Researcher: The target is a plasmid stabilization protein from Pseudomonadota.

Target sequence: MARIELAPEVFDDFDRFFDHIAQHDPGAAPERIGEILEAFKILTHSPLIGRPVQGGKRELVIGRATRGYVALYHYLAAIDTVFVLAVRSQREADFKRLP

Starting nanobody, numbered sequentially along the chain: QVQLVESGGGLVQAGGSLRLSCAASGFPLFILATAWFRRAPGKEREFVAAIGRRTGKLFYTDSVKGRFTISRDHAKNTVSLQMNSLRPEDTAVYYCATVGLRRLRIYWGQGTRVTVSA

In silico complex, binder last:
């Protein structure tokens, strides 16, 4: 099964999600973050399941509609490791970090 | 194994104070936000307080604002809940929760019991 590693920038993404959710429903914020992390576990079994995007990366869609998230990741087959590079909410479709 | 351990619960008279502590073994608490929840007898678990990782922003449920203070200590890897002016309605088992990055899951402690007598 593939290992999952989170880039340091992903911590900032989760902080942004927490602060946003907690302003309106602080009790839900930890649960929502946990749901995103639970969803990453599909990548341990199916690292190629995400939609291919530019630069050899892939996107995993998590959840539904306006309450969903998208994880940008890279799978390195040589070390059987998934690197999660960024996470954004689907409401943030216009605020991409790169390239 | 990775565990969260709450401490500081007990029996106290109304108007008294208690300080709860949440300590993590096996990981730093301050990688993500930490929250306190409570469960009163016969009721569902409810949110009490939270502290954000990066900003240190504080969140409280309305019924505890002005009486409870959440804080963190990076050197001790702990998050605390100072509970003042306690009321019988605050009687519950108090749990801390945080996100564990290596296991990609939410960790819950086993809880510490707080009983506030009239």
């Amino acid at each position: 099964m593939a290992r999952i590693e989170l880039a340091p920038e992903v911590f900032d993404d989760f902080d942004r999600f927490f602060d946003h959710i907690a302003q309106h429903d602080p009790g839900a914020a930890p649960e929502r973050i946990g749901e995103i992390l639970e969803a990453f576990k599909i990548l341990t079994h199916s690292p190629l399941i995400g939609r291919p995007v530019q630069g050899g990366k892939r996107e995993l869609v998590i959840g539904r509609a306006t309450r969903g998230y998208v994880a940008l990741y890279h799978y390195l087959a040589a070390i059987d490791t998934v690197f999660v590079l960024a996470v954004r909410s689907q409401r943030e479709a216009d605020f991409k970090r790169l390239p | 194994q990775v565990q969260l351990v709450e401490s500081g619960g007990g029996l106290v008279q109304a108007g008294g104070s208690l300080r709860l502590s949440c300590a993590a073994s096996g990981f730093p608490l301050f990688i993500l936000a930490t929250a306190w929840f409570r469960r009163a007898p016969g009721k569902e678990r409810e949110f009490v307080a939270a502290i954000g990782r990066r900003t240190g922003k504080l969140f409280y449920t309305d019924s505890v604002k002005g009486r409870f203070t959440i804080s963190r200590d990076h050197a001790k890897n702990t998050v605390s809940l100072q509970m003042n002016s306690l009321r019988p309605e605050d009687t519950a088992v108090y749990y801390c929760a945080t996100v564990g990055l290596r296991r990609l899951r939410i960790y819950w402690g086993q809880g510490t019991r707080v009983t506030v007598s009239a």

Modeller: All structures and effects on binding here are computed, not measured, and reflect how a structure prediction model judges the interface.

Researcher: What does Leu104Asn do in the binder's CDR3?

Modeller: It ranks worse, so the starting design remains the template. Neither version is placed on the target with confidence, leaving no contacts to explain the difference.

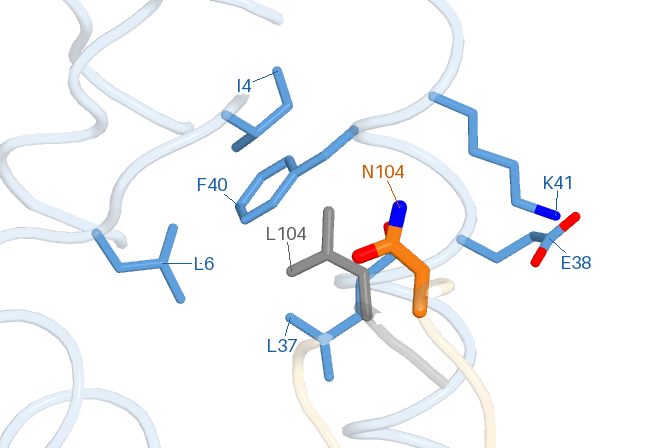
Leu104Asn, with the old side chain gray, the new one orange, and target residues including Ile4, Leu37 and Phe40 blue. Dashes in these pictures mark polar contacts in a single prediction; a bond that most other predictions lack is treated as absent in the text.

Researcher: What about Arg53Asn in CDR2 with Arg103Leu in CDR3?

Modeller: Predicted binding is stronger, and both edits enter the template. Neither new residue keeps a steady contact with the target, so the cause is unclear and neither can be singled out.

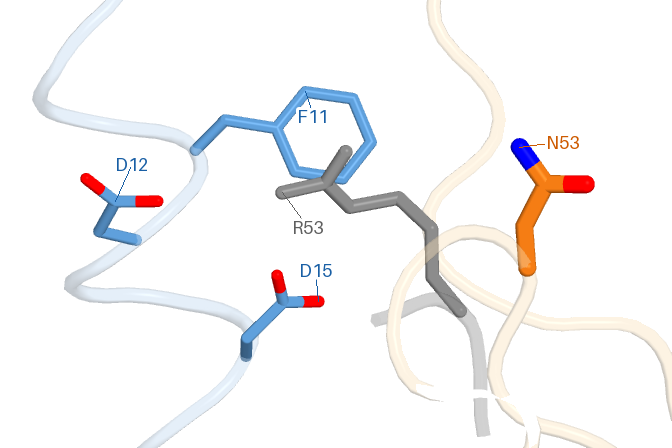
Arg53Asn beside target Phe11, Asp12 and Asp15.

Researcher: And Phe59Trp in CDR2 with Leu104Val?

Modeller: The pair is predicted to be harmful and is dropped. In the template, Phe59 rests against target Phe18, Ala22 and Pro26, and Leu104 against target Ile4, Leu37 and Lys41. The candidate has no reliable placement. Both replacements are hydrophobic, so size or shape may matter at one site or both.

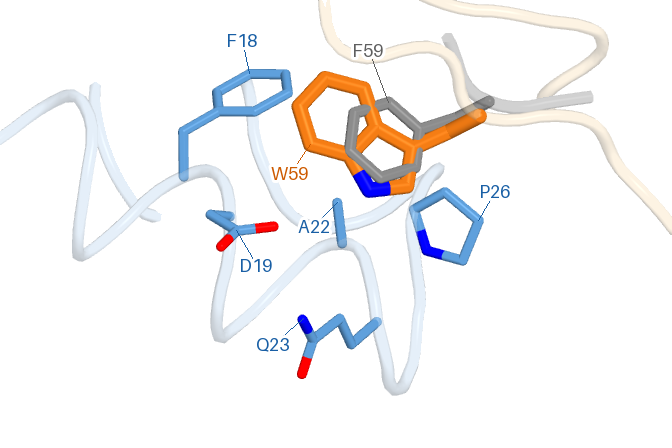
Phe59Trp with target Phe18, Ala22 and Pro26.

Researcher: How does Arg54Ile fare in CDR2?

Modeller: Predicted affinity is far lower, so Arg54 stays. The arginine lies against target Phe11 and forms salt bridges with Asp12 and Asp15. Isoleucine cannot pair with those acids, which may be why the binder's position becomes uncertain.

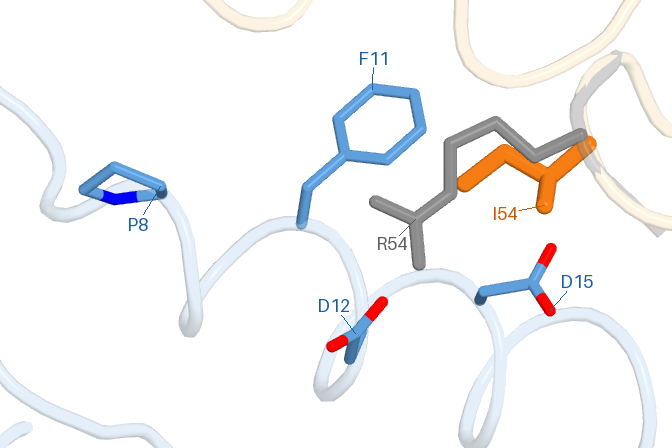
Arg54Ile near target Phe11, Asp12 and Asp15.

Researcher: What happens with Gly100Glu in CDR3?

Modeller: Predicted binding is greatly improved, and this becomes the template. Like glycine, the glutamate only grazes target Leu37. Elsewhere, binder Phe37 gains contact with target Pro30 and binder Leu104 with target Phe40, while binder Ile106 leaves target Glu31. The benefit may be indirect, perhaps through a change in how the loop sits once a flexible glycine is replaced.

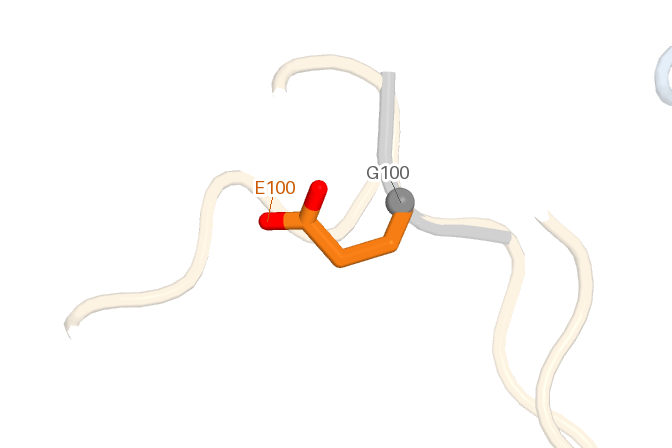
Gly100Glu, with no target residue near enough to draw.

Researcher: What does Arg54Ser do on that template?

Modeller: Predicted binding is weaker, and arginine is retained. Serine hydrogen-bonds to target Asp15 but gives up both salt bridges and the Phe11 contact. Binder Leu104 also loses target Phe40. A small hydroxyl group seems insufficient for this acidic patch in this template.

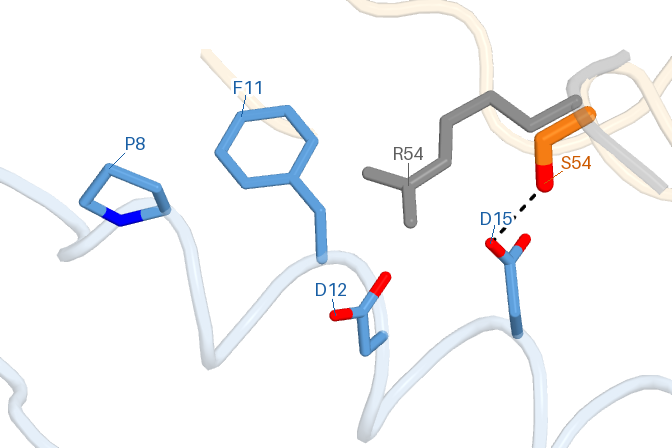
Arg54Ser alongside target Pro8, Phe11, Asp12 and Asp15.

Researcher: How about Phe59Arg?

Modeller: It is predicted to be helpful and is carried forward. Phenylalanine touches target Phe18, Ala22 and Gln23, whereas arginine keeps Ala22 and forms a salt bridge with Asp19. That charge pairing plausibly helps, though other contacts shift too. For example, binder Ala50 picks up target Phe18, while binder Phe37 and Phe47 lose target Gly27.

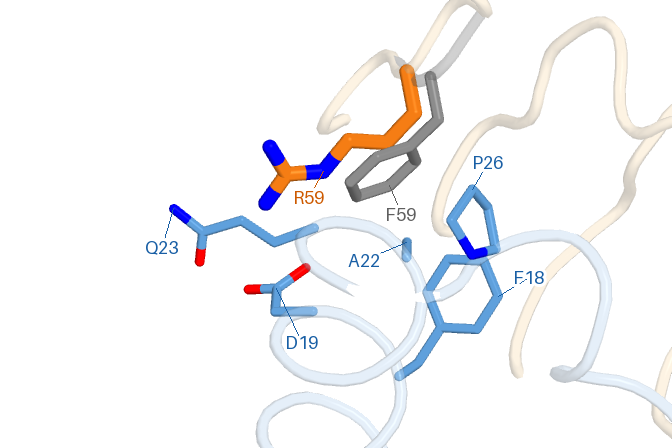
Phe59Arg with target Phe18, Asp19, Ala22 and Gln23.

Researcher: What of Phe30Gly in CDR1 together with Gly52Lys in CDR2?

Modeller: This candidate ranks worse, and the template stands. Gly52 has no steady partner, while lysine bridges to target Asp15 and Asp19 and leans on Phe18. However, removing the ring at binder position 30 nearly ends its contact with target Phe11, and binder Leu104 loses target Phe40, among other shifts. The effects of the two edits cannot be separated here.

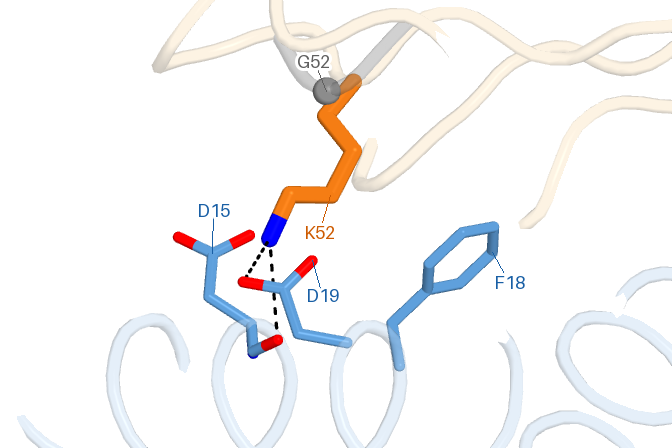
Gly52Lys beside target Asp15, Phe18 and Asp19.

Researcher: And Gly52Lys with Arg59Phe and, in CDR3, Ile106Leu?

Modeller: Predicted affinity is higher, and all three join the template. Lys52 again pairs with target Asp15 and Asp19. Phe59 gives up arginine's bridge to target Asp19 but regains Phe18, and Leu106 keeps target Pro30 while adding Glu31. One reading is that lysine takes care of the acids, freeing position 59 for aromatic packing, but no edit is isolated.

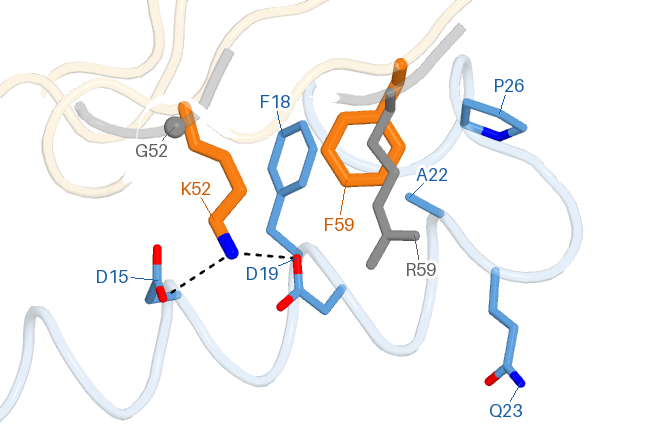
Arg59Phe and Gly52Lys with target Asp15, Phe18, Asp19 and Ala22.

Researcher: What is the effect of Leu104Arg?

Modeller: Predicted binding is reduced, so leucine stays. Arginine still touches target Ile4, Leu6 and Leu37 and adds a hydrogen bond to the Ile4 backbone, but loses Phe40. A charged group probably suits this hydrophobic patch poorly.

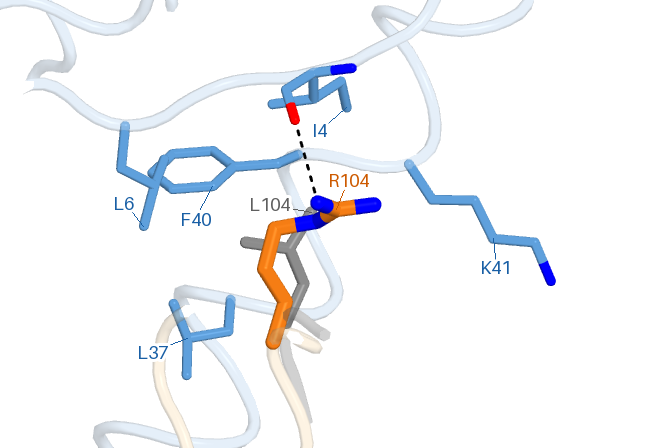
Leu104Arg among target Ile4, Leu6, Leu37 and Phe40.

Researcher: How do Phe59Lys and Glu100Trp fare together?

Modeller: They rank worse and are left out. Lys59 loses the packing against target Phe18 and only brushes Ala22. Trp100, despite its bulk, makes as little contact with target Leu37 as glutamate does. The lost aromatic packing may be responsible, though an effect on CDR3 is also possible.

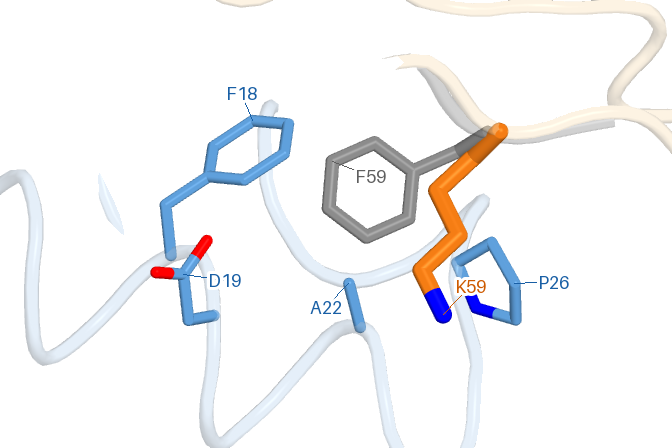
Phe59Lys near target Phe18, Asp19 and Ala22.

Researcher: What about Phe30Gly with Lys57Ser in CDR2?

Modeller: Predicted binding is essentially unchanged, and the template is kept. Binder position 30 loses target Pro8, and position 57 loses its salt bridge to target Asp19, while binder Arg102 gains target Phe11. Both lost contacts look dispensable here, the bridge perhaps because binder Lys52 also pairs with that acid.

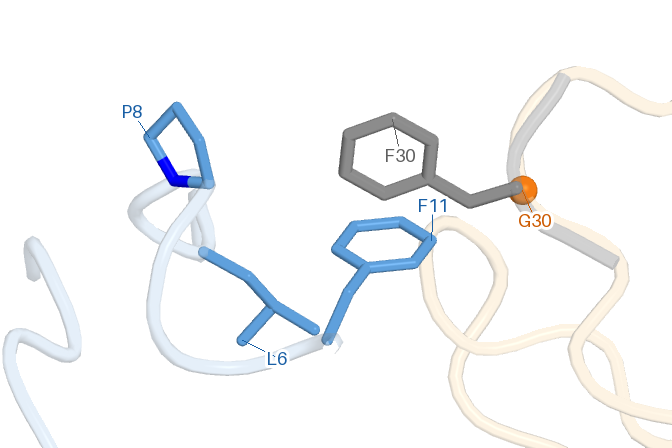
Phe30Gly with target Leu6, Pro8 and Phe11.

Researcher: And Arg54Ser on the current template?

Modeller: Here it is predicted to be harmless, ranking about the same, and is not adopted. Arginine's contacts with target Phe11 and Asp12 give way to a hydrogen bond with Asp15, and binder Arg102 picks up target Phe11. With binder Lys52 now bridging to target Asp15, position 54 may matter less than before.

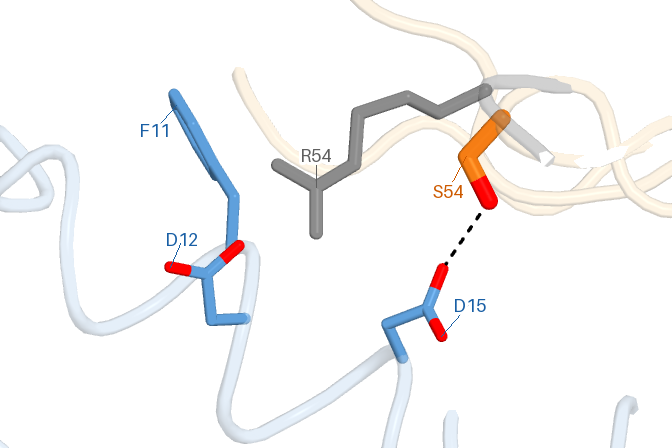
Arg54Ser beside target Phe11, Asp12 and Asp15.

Researcher: What comes of Arg54His plus Phe59Glu?

Modeller: Predicted binding is much weaker, and neither is kept. His54 holds on to target Phe11 but loses the Asp12 bridge, while Glu59 keeps target Ala22 but loses Phe18. Since this template tolerates serine at 54, suspicion falls on the glutamate, which brings negative charge near target Asp19, although histidine may contribute.

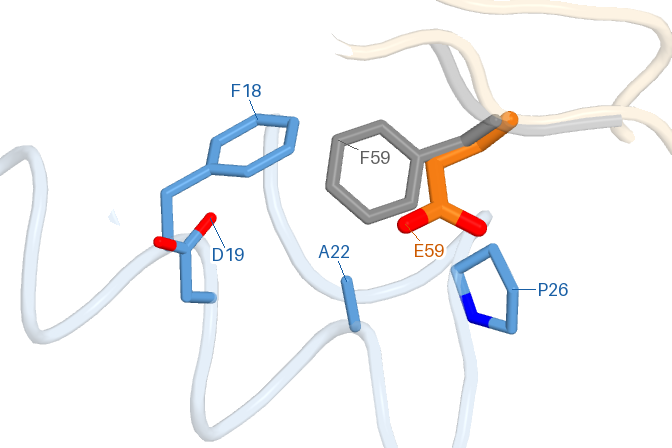
Phe59Glu alongside target Phe18, Asp19 and Ala22.

Researcher: How does Leu104Tyr compare?

Modeller: It ranks far worse, so leucine remains. Like arginine, tyrosine keeps target Ile4, Leu6 and Leu37 and hydrogen-bonds to the Ile4 backbone, yet loses Phe40. Its polar tip may fit badly, but the contacts do not explain the size of the drop.

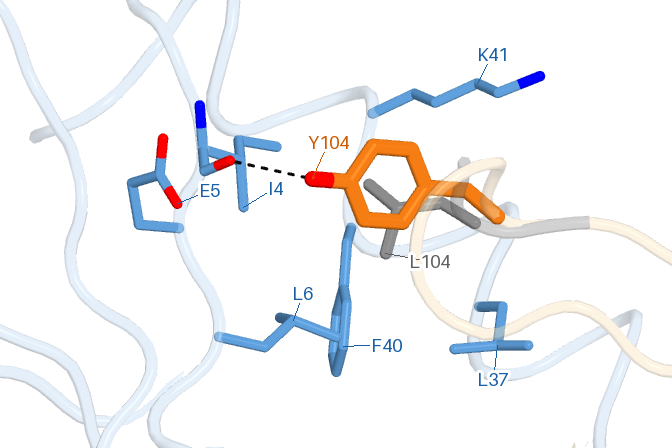
Leu104Tyr among target Ile4, Leu6, Leu37 and Phe40.

Researcher: And Leu104Glu with Leu106Ile?

Modeller: That pair is predicted to be very harmful and is discarded. Of leucine's hydrophobic partners, Glu104 retains only a faint touch on target Leu37. Position 106 trades target Pro30 and Glu31 for Gly34, and binder Phe37 also loses target Pro30. A carboxylate at the nonpolar patch is a likely cost, though both edits may count.

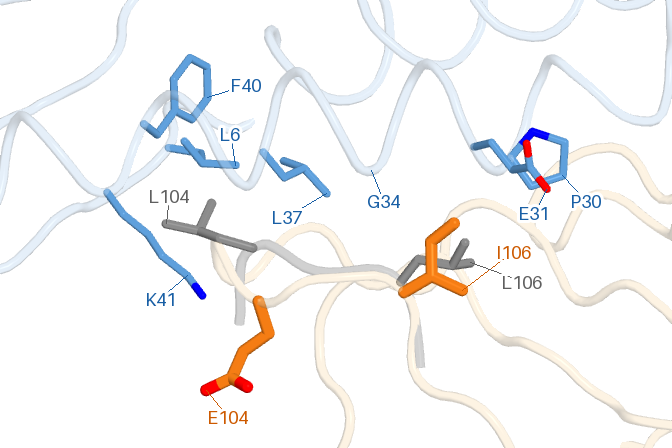
Leu104Glu and Leu106Ile with target Pro30, Gly34, Leu37 and Phe40.

Researcher: What do Val99His and Leu104Trp do in CDR3?

Modeller: Predicted affinity is about level, and the template does not change. Trp104 keeps all of leucine's target partners, including Phe40, and adds Lys41 and a backbone hydrogen bond with Glu38. His99 keeps valine's contact with target Pro30, hydrogen-bonds to its backbone, and reaches Ile33 and Leu37. Binder Leu32, however, loses target Asp15, Phe18 and Ile33, which may cancel the gains.

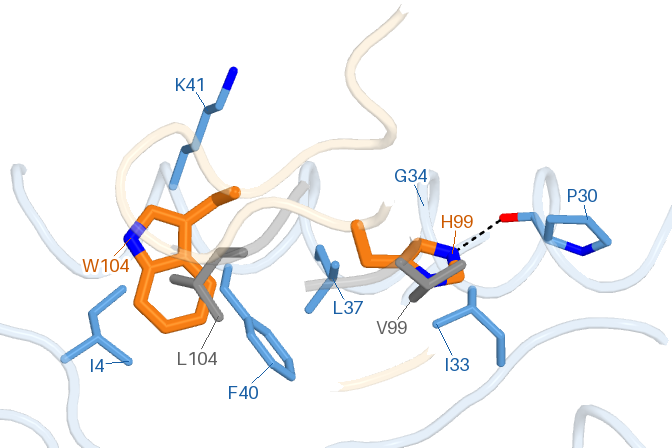
Leu104Trp and Val99His with target Pro30, Ile33, Leu37, Phe40 and Lys41.

Researcher: What about Lys52Phe with the CDR3 edits Leu101His and Arg102Asn?

Modeller: Predicted binding is sharply reduced, and all three are dropped. Phe52 touches target Phe18, Ala22 and Ala29 but forfeits the bridges to Asp15 and Asp19. His101 swaps target Phe14 for Leu6, and Asn102 loses arginine's bridge to target Glu5. The missing charge pairs probably matter, though the blame cannot be divided.

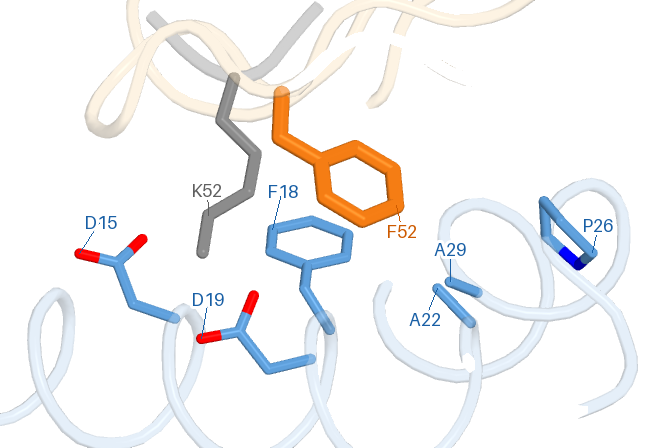
Lys52Phe near target Asp15, Phe18, Asp19, Ala22 and Ala29.

Researcher: How do Lys52Leu and Phe59Leu fare?

Modeller: The candidate ranks far worse, so the template holds. Both leucines touch target Phe18, but position 52 loses its salt bridges and position 59 loses target Ala22. Hydrophobic contact alone seems inadequate for this acid-flanked stretch of helix.

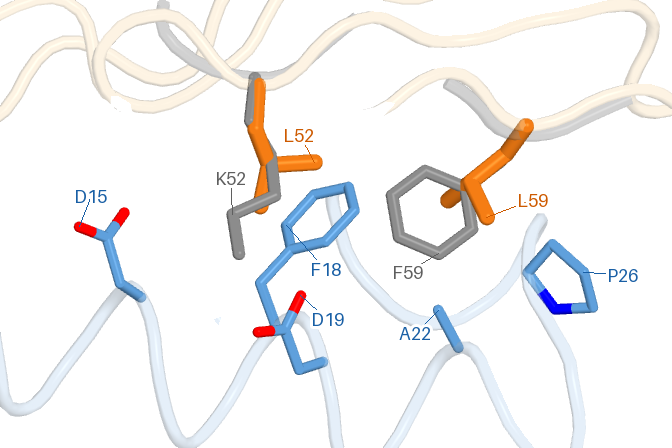
Lys52Leu and Phe59Leu beside target Asp15, Phe18, Asp19 and Ala22.

Researcher: Which design is best overall?

Modeller: The template carrying Gly52Lys, Arg53Asn, Gly100Glu, Arg103Leu and Ile106Leu, with position 59 back at phenylalanine. It ranks far better than the start, and its interface is predicted with confidence.

Final sequence: QVQLVESGGGLVQAGGSLRLSCAASGFPLFILATAWFRRAPGKEREFVAAIKNRTGKLFYTDSVKGRFTISRDHAKNTVSLQMNSLRPEDTAVYYCATVELRLLRLYWGQGTRVTVSA

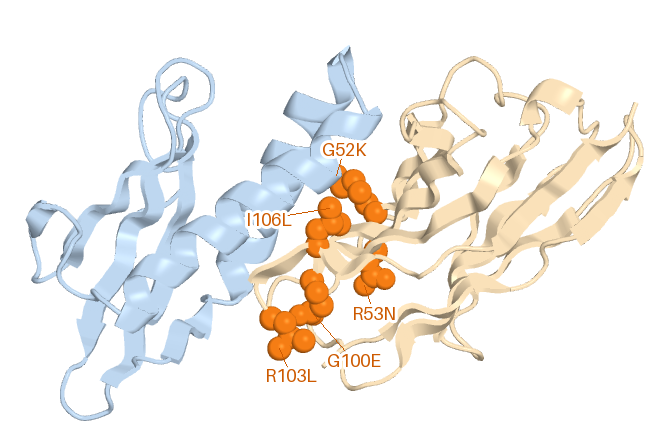
The whole final complex, with the target pale blue, the binder pale orange and side chains that differ from the start as orange spheres.

Researcher: What does this target want from a binder?

Modeller: The predictions favor positive charge facing its acids and hydrophobic packing alongside. In CDR2, that means Lys52 pairing with target Asp15 and Asp19, and Phe59 covering target Phe18 and Ala22. Before Lys52 is present, arginine is preferred at both 54 and 59. In the final template, serine is tolerated at 54 or 57.

In CDR3, they favor a nonpolar residue at 104 that reaches target Phe40 as well as Ile4, Leu6 and Leu37. Leucine does this, as does tryptophan alongside binder His99. Glutamate is strongly favored over glycine at 100 despite scant contact. Binder Leu32 and Leu101 cover target Phe11 and Phe14, and binder Arg102 pairs with target Glu5, though their individual value is untested.

The predictions argue against charged or polar-tipped side chains at 104, and against combinations that make 52 hydrophobic or 59 acidic. An added hydrogen bond or salt bridge does not ensure stronger predicted binding when hydrophobic packing is lost along with it.